User: I have a nanobody and its target, a WXG100 family type VII secretion protein from Clostridium.

Target: MWGEEGTIKFDYDSVQKAYTTMHKIYDEAAKVLEKLVQDSKNAEEKMKGQYRGAYSDKSEDIFKELKKSIENINKLSKKVEETSKDFLKQDMILADLYGKSE

Starting nanobody: QVQLVESGGGLVQAGDSLRLSCAASGRTSSLDVMAWFRQAPGKEREFVAAIRTKGGSTYYADSVRGRFTISKDNAKNTVNLRMNSLKSEDTAIYYCAADLQFREDTVSDPEDYFYWGQGTQVTVSS

A model of the two together, with the target as the first chain:
């Protein structure tokens, strides 16, 4: 029977758990970023003169890098999810084709 | 998690009007600015309009000023873009974007927006 021996077995459950975990990590990281940005705004409001300007410049750079890093988790998670679903569609097409030959 | 979902895109004739909506869901109280960007085939993503979530200050690209109006509905966490006098050069995928920090000097920079929607197609035929 086709697909019984020598086929590549893709572990859809483990991959689904992986990208689901990545989605959760992304959301938790976004929550931390939100808190950091709010705390930074509160701290900046209490600063004076040259300290405020320097803090604003530096914190802007840091937050921009954090946003990029967090978004990379999201992009990877989406790519893994899309690839897994594409493989599932291929497997279902092949299984249907072989089932009809009986 | 913050999700942005655009709606209202479609095919229209030059001179027509169209209204886009962006529904924000999740931790929306952290959002400080919401904006529309658009991307035509083969071009870079272009700023269209922005609105501050508090106070309601609005910002427009020169190419749409006077034709497009951005507005917000805080009760529904929705930002709308009313597009009047549409031209063929307005044809693009329109993206909703949002960020945690409003910065007037970079309001038009797509790199300063953390959250993005999937986009809605607007096609203006002659």
């Amino acid at each position: 029977m086709w697909g019984e021996e020598g086929t590549i077995k893709f572990d859809y459950d483990s991959v689904q758990k992986a990208y689901t975990t990545m989605h959760k990590i992304y959301d938790e990281a976004a929550k931390v970023l939100e808190k950091l940005v709010q705390d930074s705004k509160n701290a900046e409001e209490k600063m004076k003169g040259q300290y405020r300007g320097a803090y604003s410049d530096k914190s802007e750079d840091i937050f921009k890098e954090l946003k990029k890093s967090i978004e990379n988790i999201n992009k990877l998670s989406k790519k893994v999810e899309e690839t897994s679903k594409d493989f599932l569609k291929q497997d279902m097409i092949l299984a249907d084709l072989y089932g009809k030959s009986e | 998690q913050v999700q942005l979902v655009e709606s209202g895109g479609g095919l229209v004739q030059a001179g027509d009007s169209l209204r886009l909506s962006c529904a924000a869901s999740g931790r929306t109280s952290s959002l400080d600015v919401m904006a529309w960007f658009r991307q035509a085939p083969g071009k870079e993503r272009e700023f269209v309009a922005a609105i501050r979530t508090k106070g309601g200050s609005t910002y427009y690209a020169d190419s749409v000023r006077g034709r497009f109006t951005i507005s917000k509905d805080n009760a529904k966490n929705t930002v709308n873009l009313r597009m009047n006098s549409l031209k063929s050069e307005d044809t693009a995928i329109y993206y909703c974007a949002a960020d945690l920090q409003f910065r007037e000097d970079t309001v038009s920079d797509p790199e300063d927006y953390f959250y993005w929607g999937q986009g809605t197609q607007v096609t203006v035929s002659s």

How does it sit?

Advisor: It lies against the target's helices. Numbering each chain sequentially, CDR1 meets target K31, E34 and K41. CDR3 covers a nonpolar patch including target A30, L33, V37, F63 and I70, and forms salt bridges with E60, K64 and K67. These structures and all binding effects, however plausible, are computed rather than measured.

User: Binder Y115 in CDR3 hydrogen-bonds to target E34. By your best estimate, does Y115→L strengthen, weaken or preserve binding?

Advisor: Weakens it greatly, by this estimate. No reliable pose emerges. Leucine lacks both the hydroxyl and the aromatic ring, and either may matter.

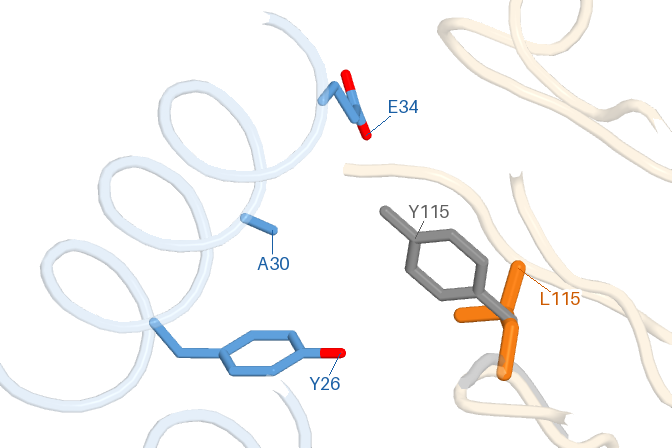
Y115→L overlaid on the earlier pose near Y26, A30 and E34, with the old side chain gray, the new orange and target residues blue. These views use one predicted model apiece and draw its polar contacts as dashes; the discussion ignores those that don't recur across predictions.

User: F114 in CDR3 touches target A30, L33, K67 and I70. Does F114→Y undermine what the starting design does well?

Advisor: Yes, severely, with no dependable pose predicted. This largely nonpolar site probably accommodates a polar hydroxyl poorly.

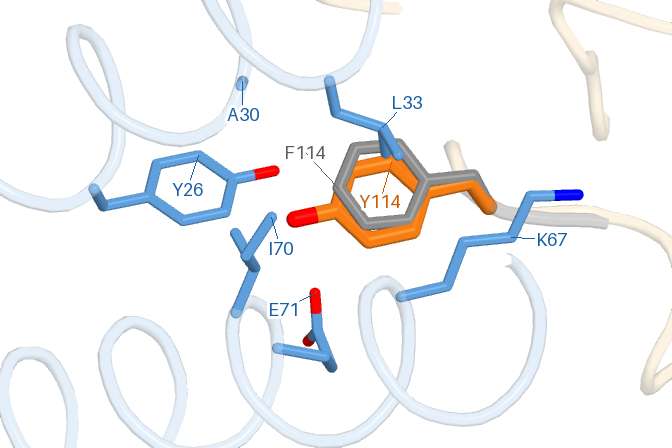
F114→Y overlaid on the earlier pose near target A30, L33, K67 and I70.

User: L100 in CDR3 rests against target L33, E34 and V37, with a backbone hydrogen bond to K41. Would L100→W damage the interface?

Advisor: No, predicted binding benefits, and this variant becomes the current lead. Tryptophan keeps those partners, and its broad ring probably covers them more fully. Binder S30 gains a hydrogen bond to target E34, while Y115 loses its own, so that bond alone may not explain Y115's importance.

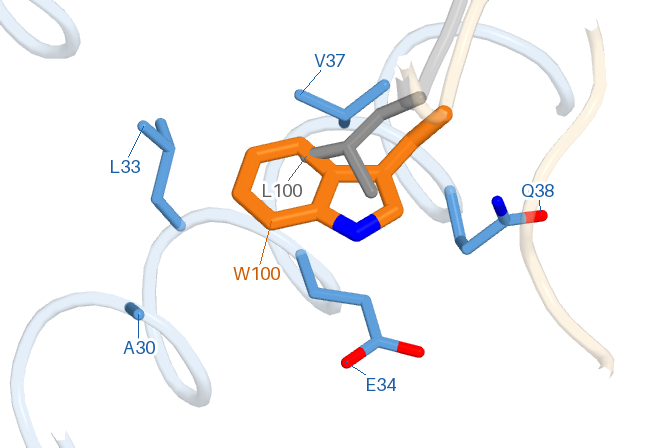
L100→W beside target L33, E34 and V37.

User: R103 in CDR3 now hydrogen-bonds to target S56 and forms a salt bridge with E60. Which direction does binding move with R103→T?

Advisor: Downward, in the prediction. Threonine still touches E60, but is uncharged and apparently too short to reach S56.

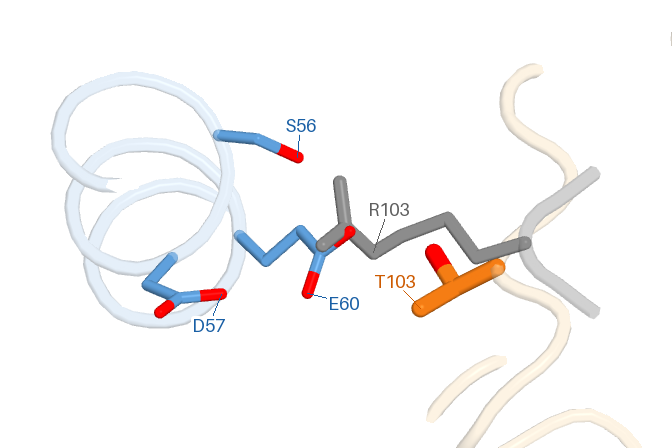
R103→T beside target S56, D57 and E60.

User: Consider S30→N in CDR1, where serine touches and hydrogen-bonds to target E34. Does it raise, lower or preserve binding?

Advisor: Raises it, as modelled, so the mutation joins W100 in the current lead. Asparagine keeps the hydrogen bond and also reaches target Q38, which plausibly explains the gain.

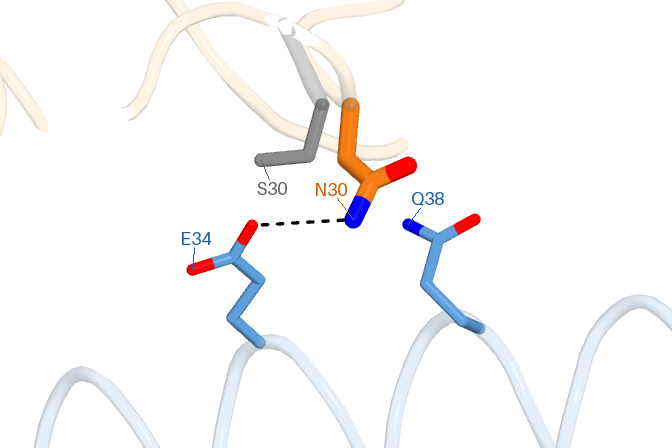
S30→N beside target E34 and Q38.

User: D105 in CDR3 sits near target E60, both negatively charged. What is your estimate for D105→G?

Advisor: It preserves predicted binding, and the current lead stays. Glycine makes no lasting target contact, so the repulsion it removes seems to cost little.

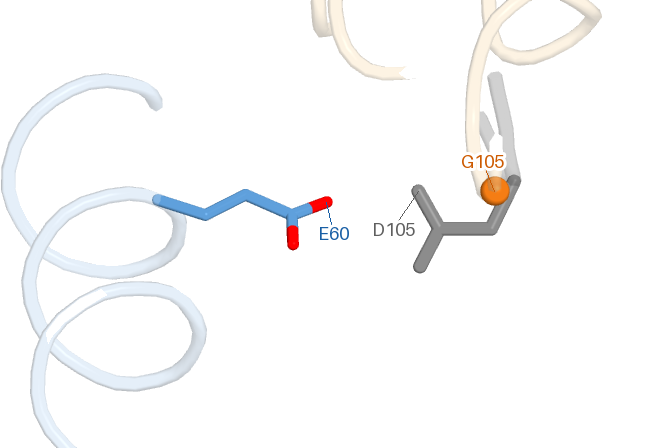
D105→G near target E60.

User: D112 in CDR3 also lies near target E60, with a salt bridge to K64 and a backbone hydrogen bond to K67. Does D112→E undermine the current lead?

Advisor: No, it keeps pace in the prediction, without replacing it. Glutamate retains those interactions and leans against E60 and K64, but the persisting charge conflict may offset that extra contact.

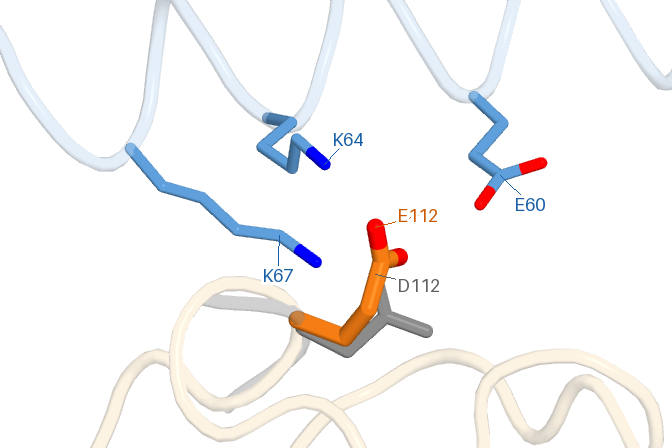
D112→E beside target E60, K64 and K67.

User: D32 in CDR1 forms a salt bridge with target K41. Would D32→E damage the interface?

Advisor: Yes, predicted binding suffers badly. The bridge survives, but binder R27, N30 and Q101 lose contacts with target K31, E34 and K41, respectively. The extra methylene may push the neighboring loops out of position.

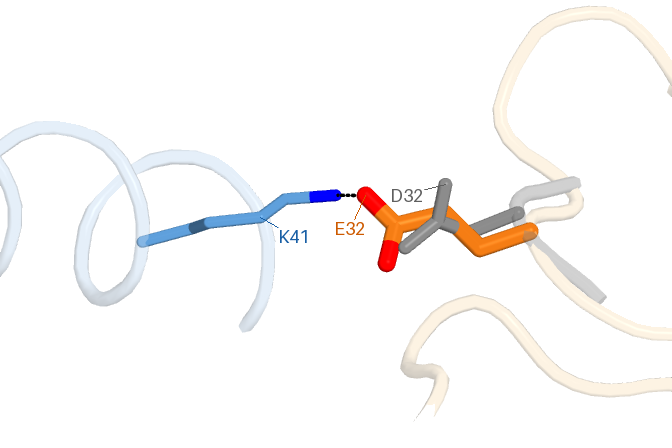
D32→E beside target K41.

User: In the current lead, F114 touches target Y26, A30, K67 and I70. Which way does binding move with F114→E?

Advisor: Sharply downward, by this calculation, with no credible pose. Although K67 is nearby, trading the ring for a charge probably suits this hydrophobic site poorly.

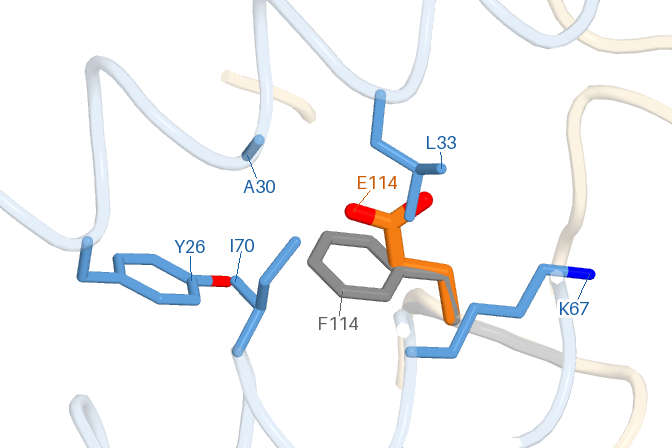
F114→E overlaid on the earlier pose near target Y26, A30, K67 and I70.

User: Consider D112→W, replacing the aspartate that lies near target E60 and bonds to K64 and K67. Does binding rise, fall or hold?

Advisor: It is predicted to rise, making this the current lead. Tryptophan gives up the salt bridge but lies against target E60, F63 and K64, keeping the backbone bond to K67. Binder T106 also gains contact with E60, while E111 loses its bridge to target K68. Broader packing and relief from repulsion probably outweigh the losses.

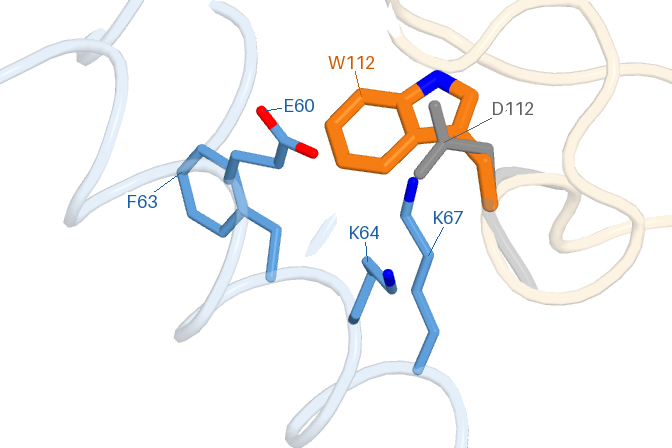
D112→W beside target E60, F63, K64 and K67.

User: D109 in CDR3 has a salt bridge to target K64. By your estimate, does D109→G strengthen, weaken or preserve binding?

Advisor: Weakens it greatly, by this estimate. Glycine has no steady target partner, and binder R103 trades its bonds to target S56 for a bridge to D57. With D112 gone, D109 may be especially valuable for pairing with K64.

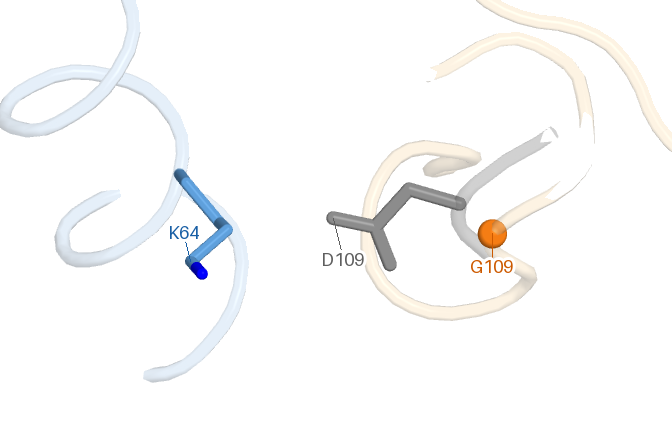
D109→G near target K64.

User: D105 still sits near the like charge of target E60. Does D105→E undermine the current lead?

Advisor: No, predicted binding stays level, and D105 is kept. Like glycine, glutamate makes no consistent target contact, suggesting a peripheral position.

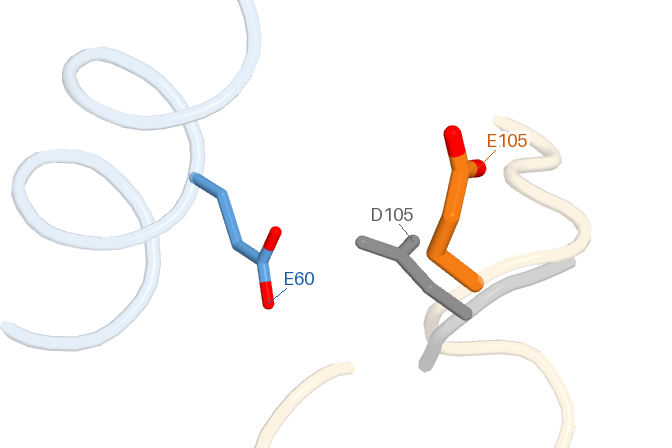
D105→E near target E60.

User: N30 hydrogen-bonds to target E34 and touches Q38. Would N30→L damage the interface?

Advisor: Yes, modelled binding suffers heavily. Leucine still touches E34 but loses the hydrogen bond and Q38, while binder W100 loses its backbone bond to target K41. With similar size but no amide, it suggests this spot needs polarity.

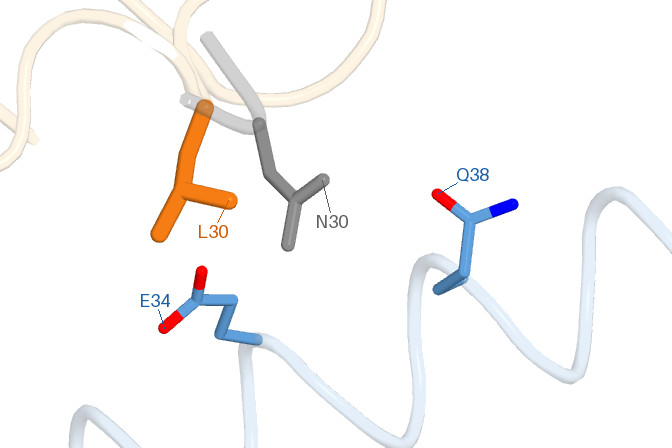
N30→L beside target E34 and Q38.

User: D99 in CDR3 forms a salt bridge with target K67. Which direction does binding move with D99→Q?

Advisor: Steeply downward, in the prediction. Glutamine touches target F63 instead, and binder W100 and W112 both lose their backbone bonds to the target. The charge pair probably helps seat the whole loop.

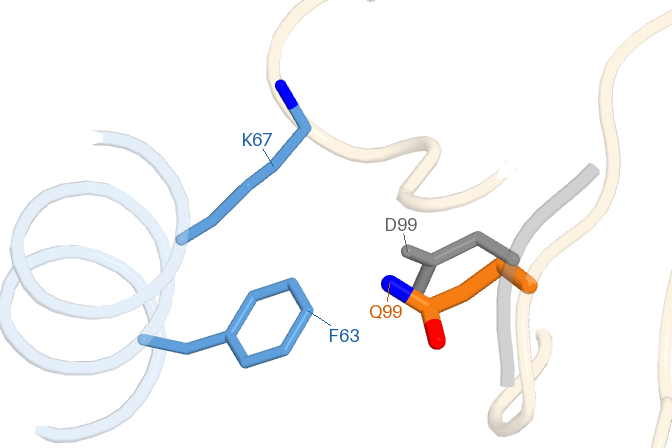
D99→Q beside target F63 and K67.

User: Consider R27→W in CDR1, where arginine lies against target K31 and forms a salt bridge with E34. Does it raise, lower or preserve binding?

Advisor: Lowers it, as computed. Tryptophan finds no stable contact, and binder N30 and W100 each lose one. Aromatic bulk seems a poor substitute for a flexible positive side chain here.

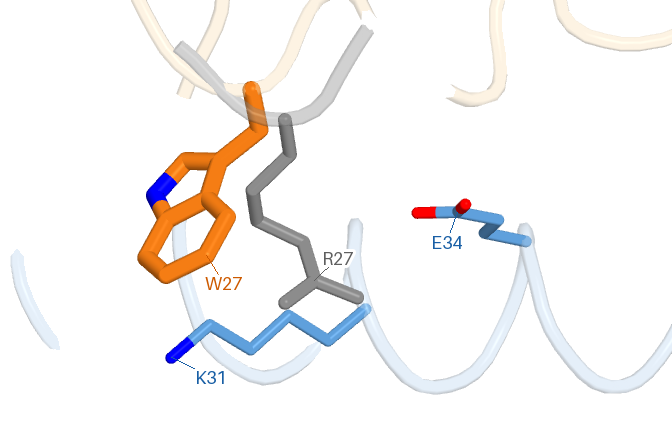
R27→W near target K31 and E34.

User: T106 in CDR3 rests against target E60. What is your estimate for T106→G?

Advisor: Weaker binding, by this estimate. The contact disappears, although binder E111 regains its bridge to target K68. Glycine may also leave the loop too flexible.

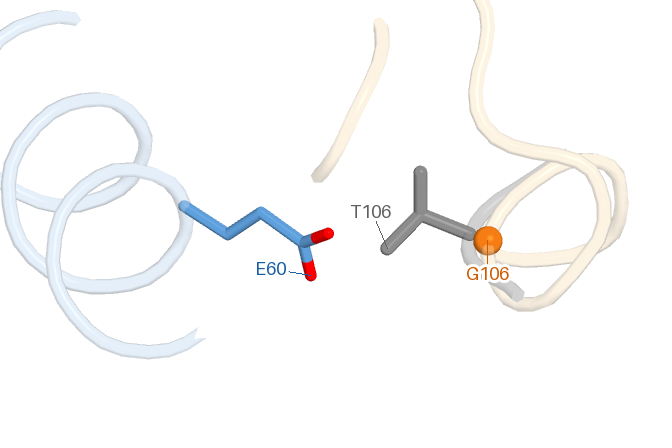
T106→G near target E60.

User: R103 still engages target S56 and E60. Does R103→S undermine the current lead?

Advisor: Yes, predicted binding falls. Serine hydrogen-bonds to E60, but the pose shifts, separating binder T106 from E60 and W112 from target F63. As with threonine, arginine's reach and charge appear to be missed.

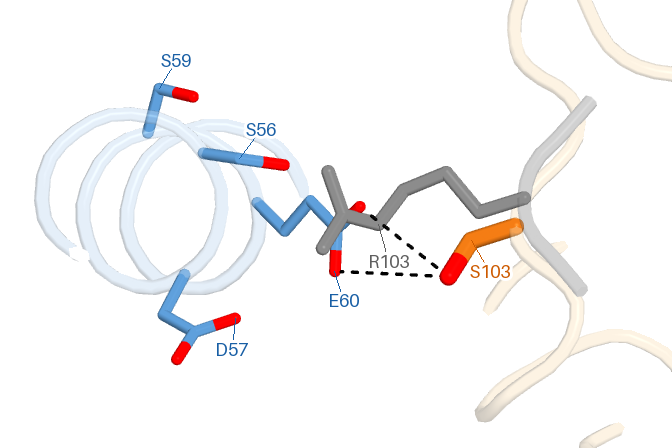
R103→S beside target S56, D57, S59 and E60.

User: Would D109→Y, replacing the aspartate paired with target K64, damage the interface?

Advisor: Yes, binding is expected to suffer greatly. Tyrosine holds no lasting target contact. Since a large and a tiny replacement both fare badly, the lost charge is the likeliest cause.

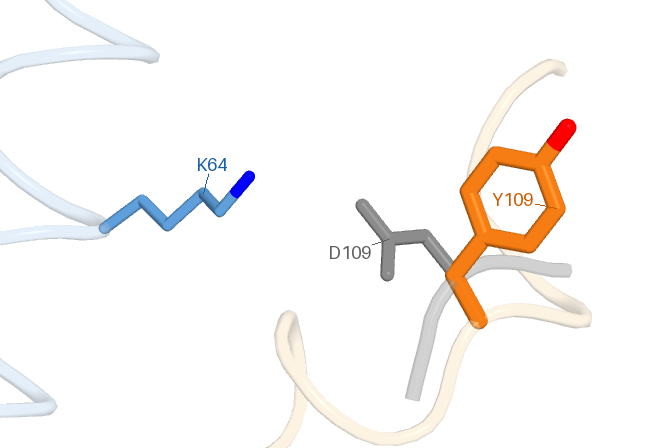
D109→Y near target K64.

User: W100 covers target L33, E34 and V37, with its backbone bonded to K41. Which way does binding move with the reversion W100→L?

Advisor: Far downward, as modelled. Leucine keeps E34, V37 and the backbone bond but loses L33, and binder N30 lets go of target E34 and Q38. The large ring may therefore support CDR1's contacts as well as its own.

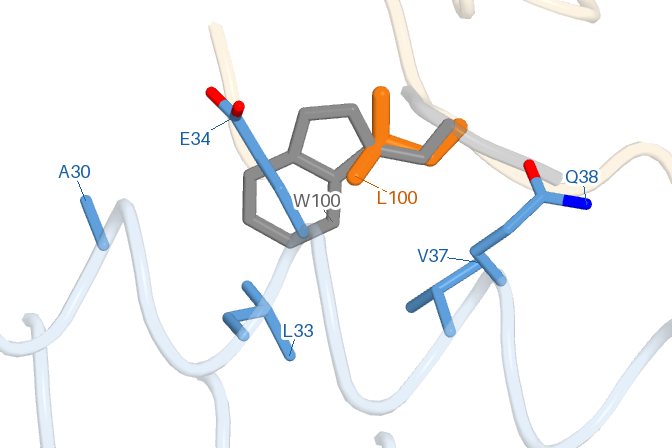
W100→L beside target L33, E34, V37 and Q38.

User: Which design is best overall?

Advisor: The one carrying S30→N, L100→W and D112→W. It is predicted to bind far better than the start, with a confidently modelled interface.

Final nanobody: QVQLVESGGGLVQAGDSLRLSCAASGRTSNLDVMAWFRQAPGKEREFVAAIRTKGGSTYYADSVRGRFTISKDNAKNTVNLRMNSLKSEDTAIYYCAADWQFREDTVSDPEWYFYWGQGTQVTVSS

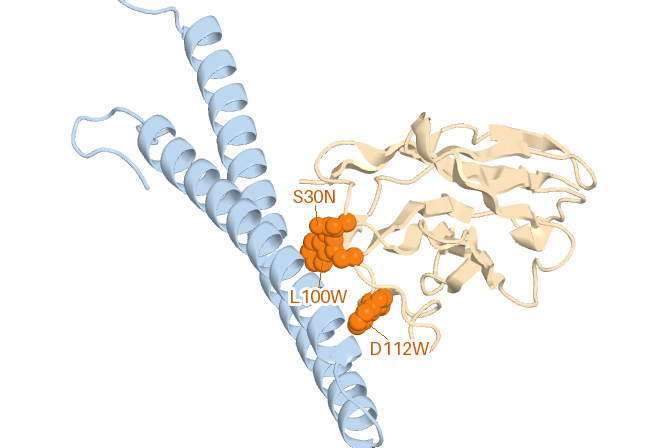
The final complex, with the target pale blue, the binder pale orange and side chains that differ from the start as orange spheres.

User: What does this target want from a binder?

Advisor: The predictions favor aromatic rings over its nonpolar surface: binder W100 against target L33 and V37, W112 against F63, and F114 against A30 and I70. Around these, they favor matched charges, with binder D32, D99 and D109 facing target K41, K67 and K64, and R27 and R103 facing E34 and E60. Binder position 30 does best with a polar amide reaching target E34 and Q38. T106 and Y115 are worth keeping, while 105 tolerates both changes tried.

The predictions argue against adding a hydroxyl or charge at 114, making 30 hydrophobic, shrinking 100 or 103, or lengthening D32 even with its charge intact. They also discourage removing those salt bridges. The bridge at 112 is the exception, apparently because tryptophan there replaces a charge conflict with broad packing.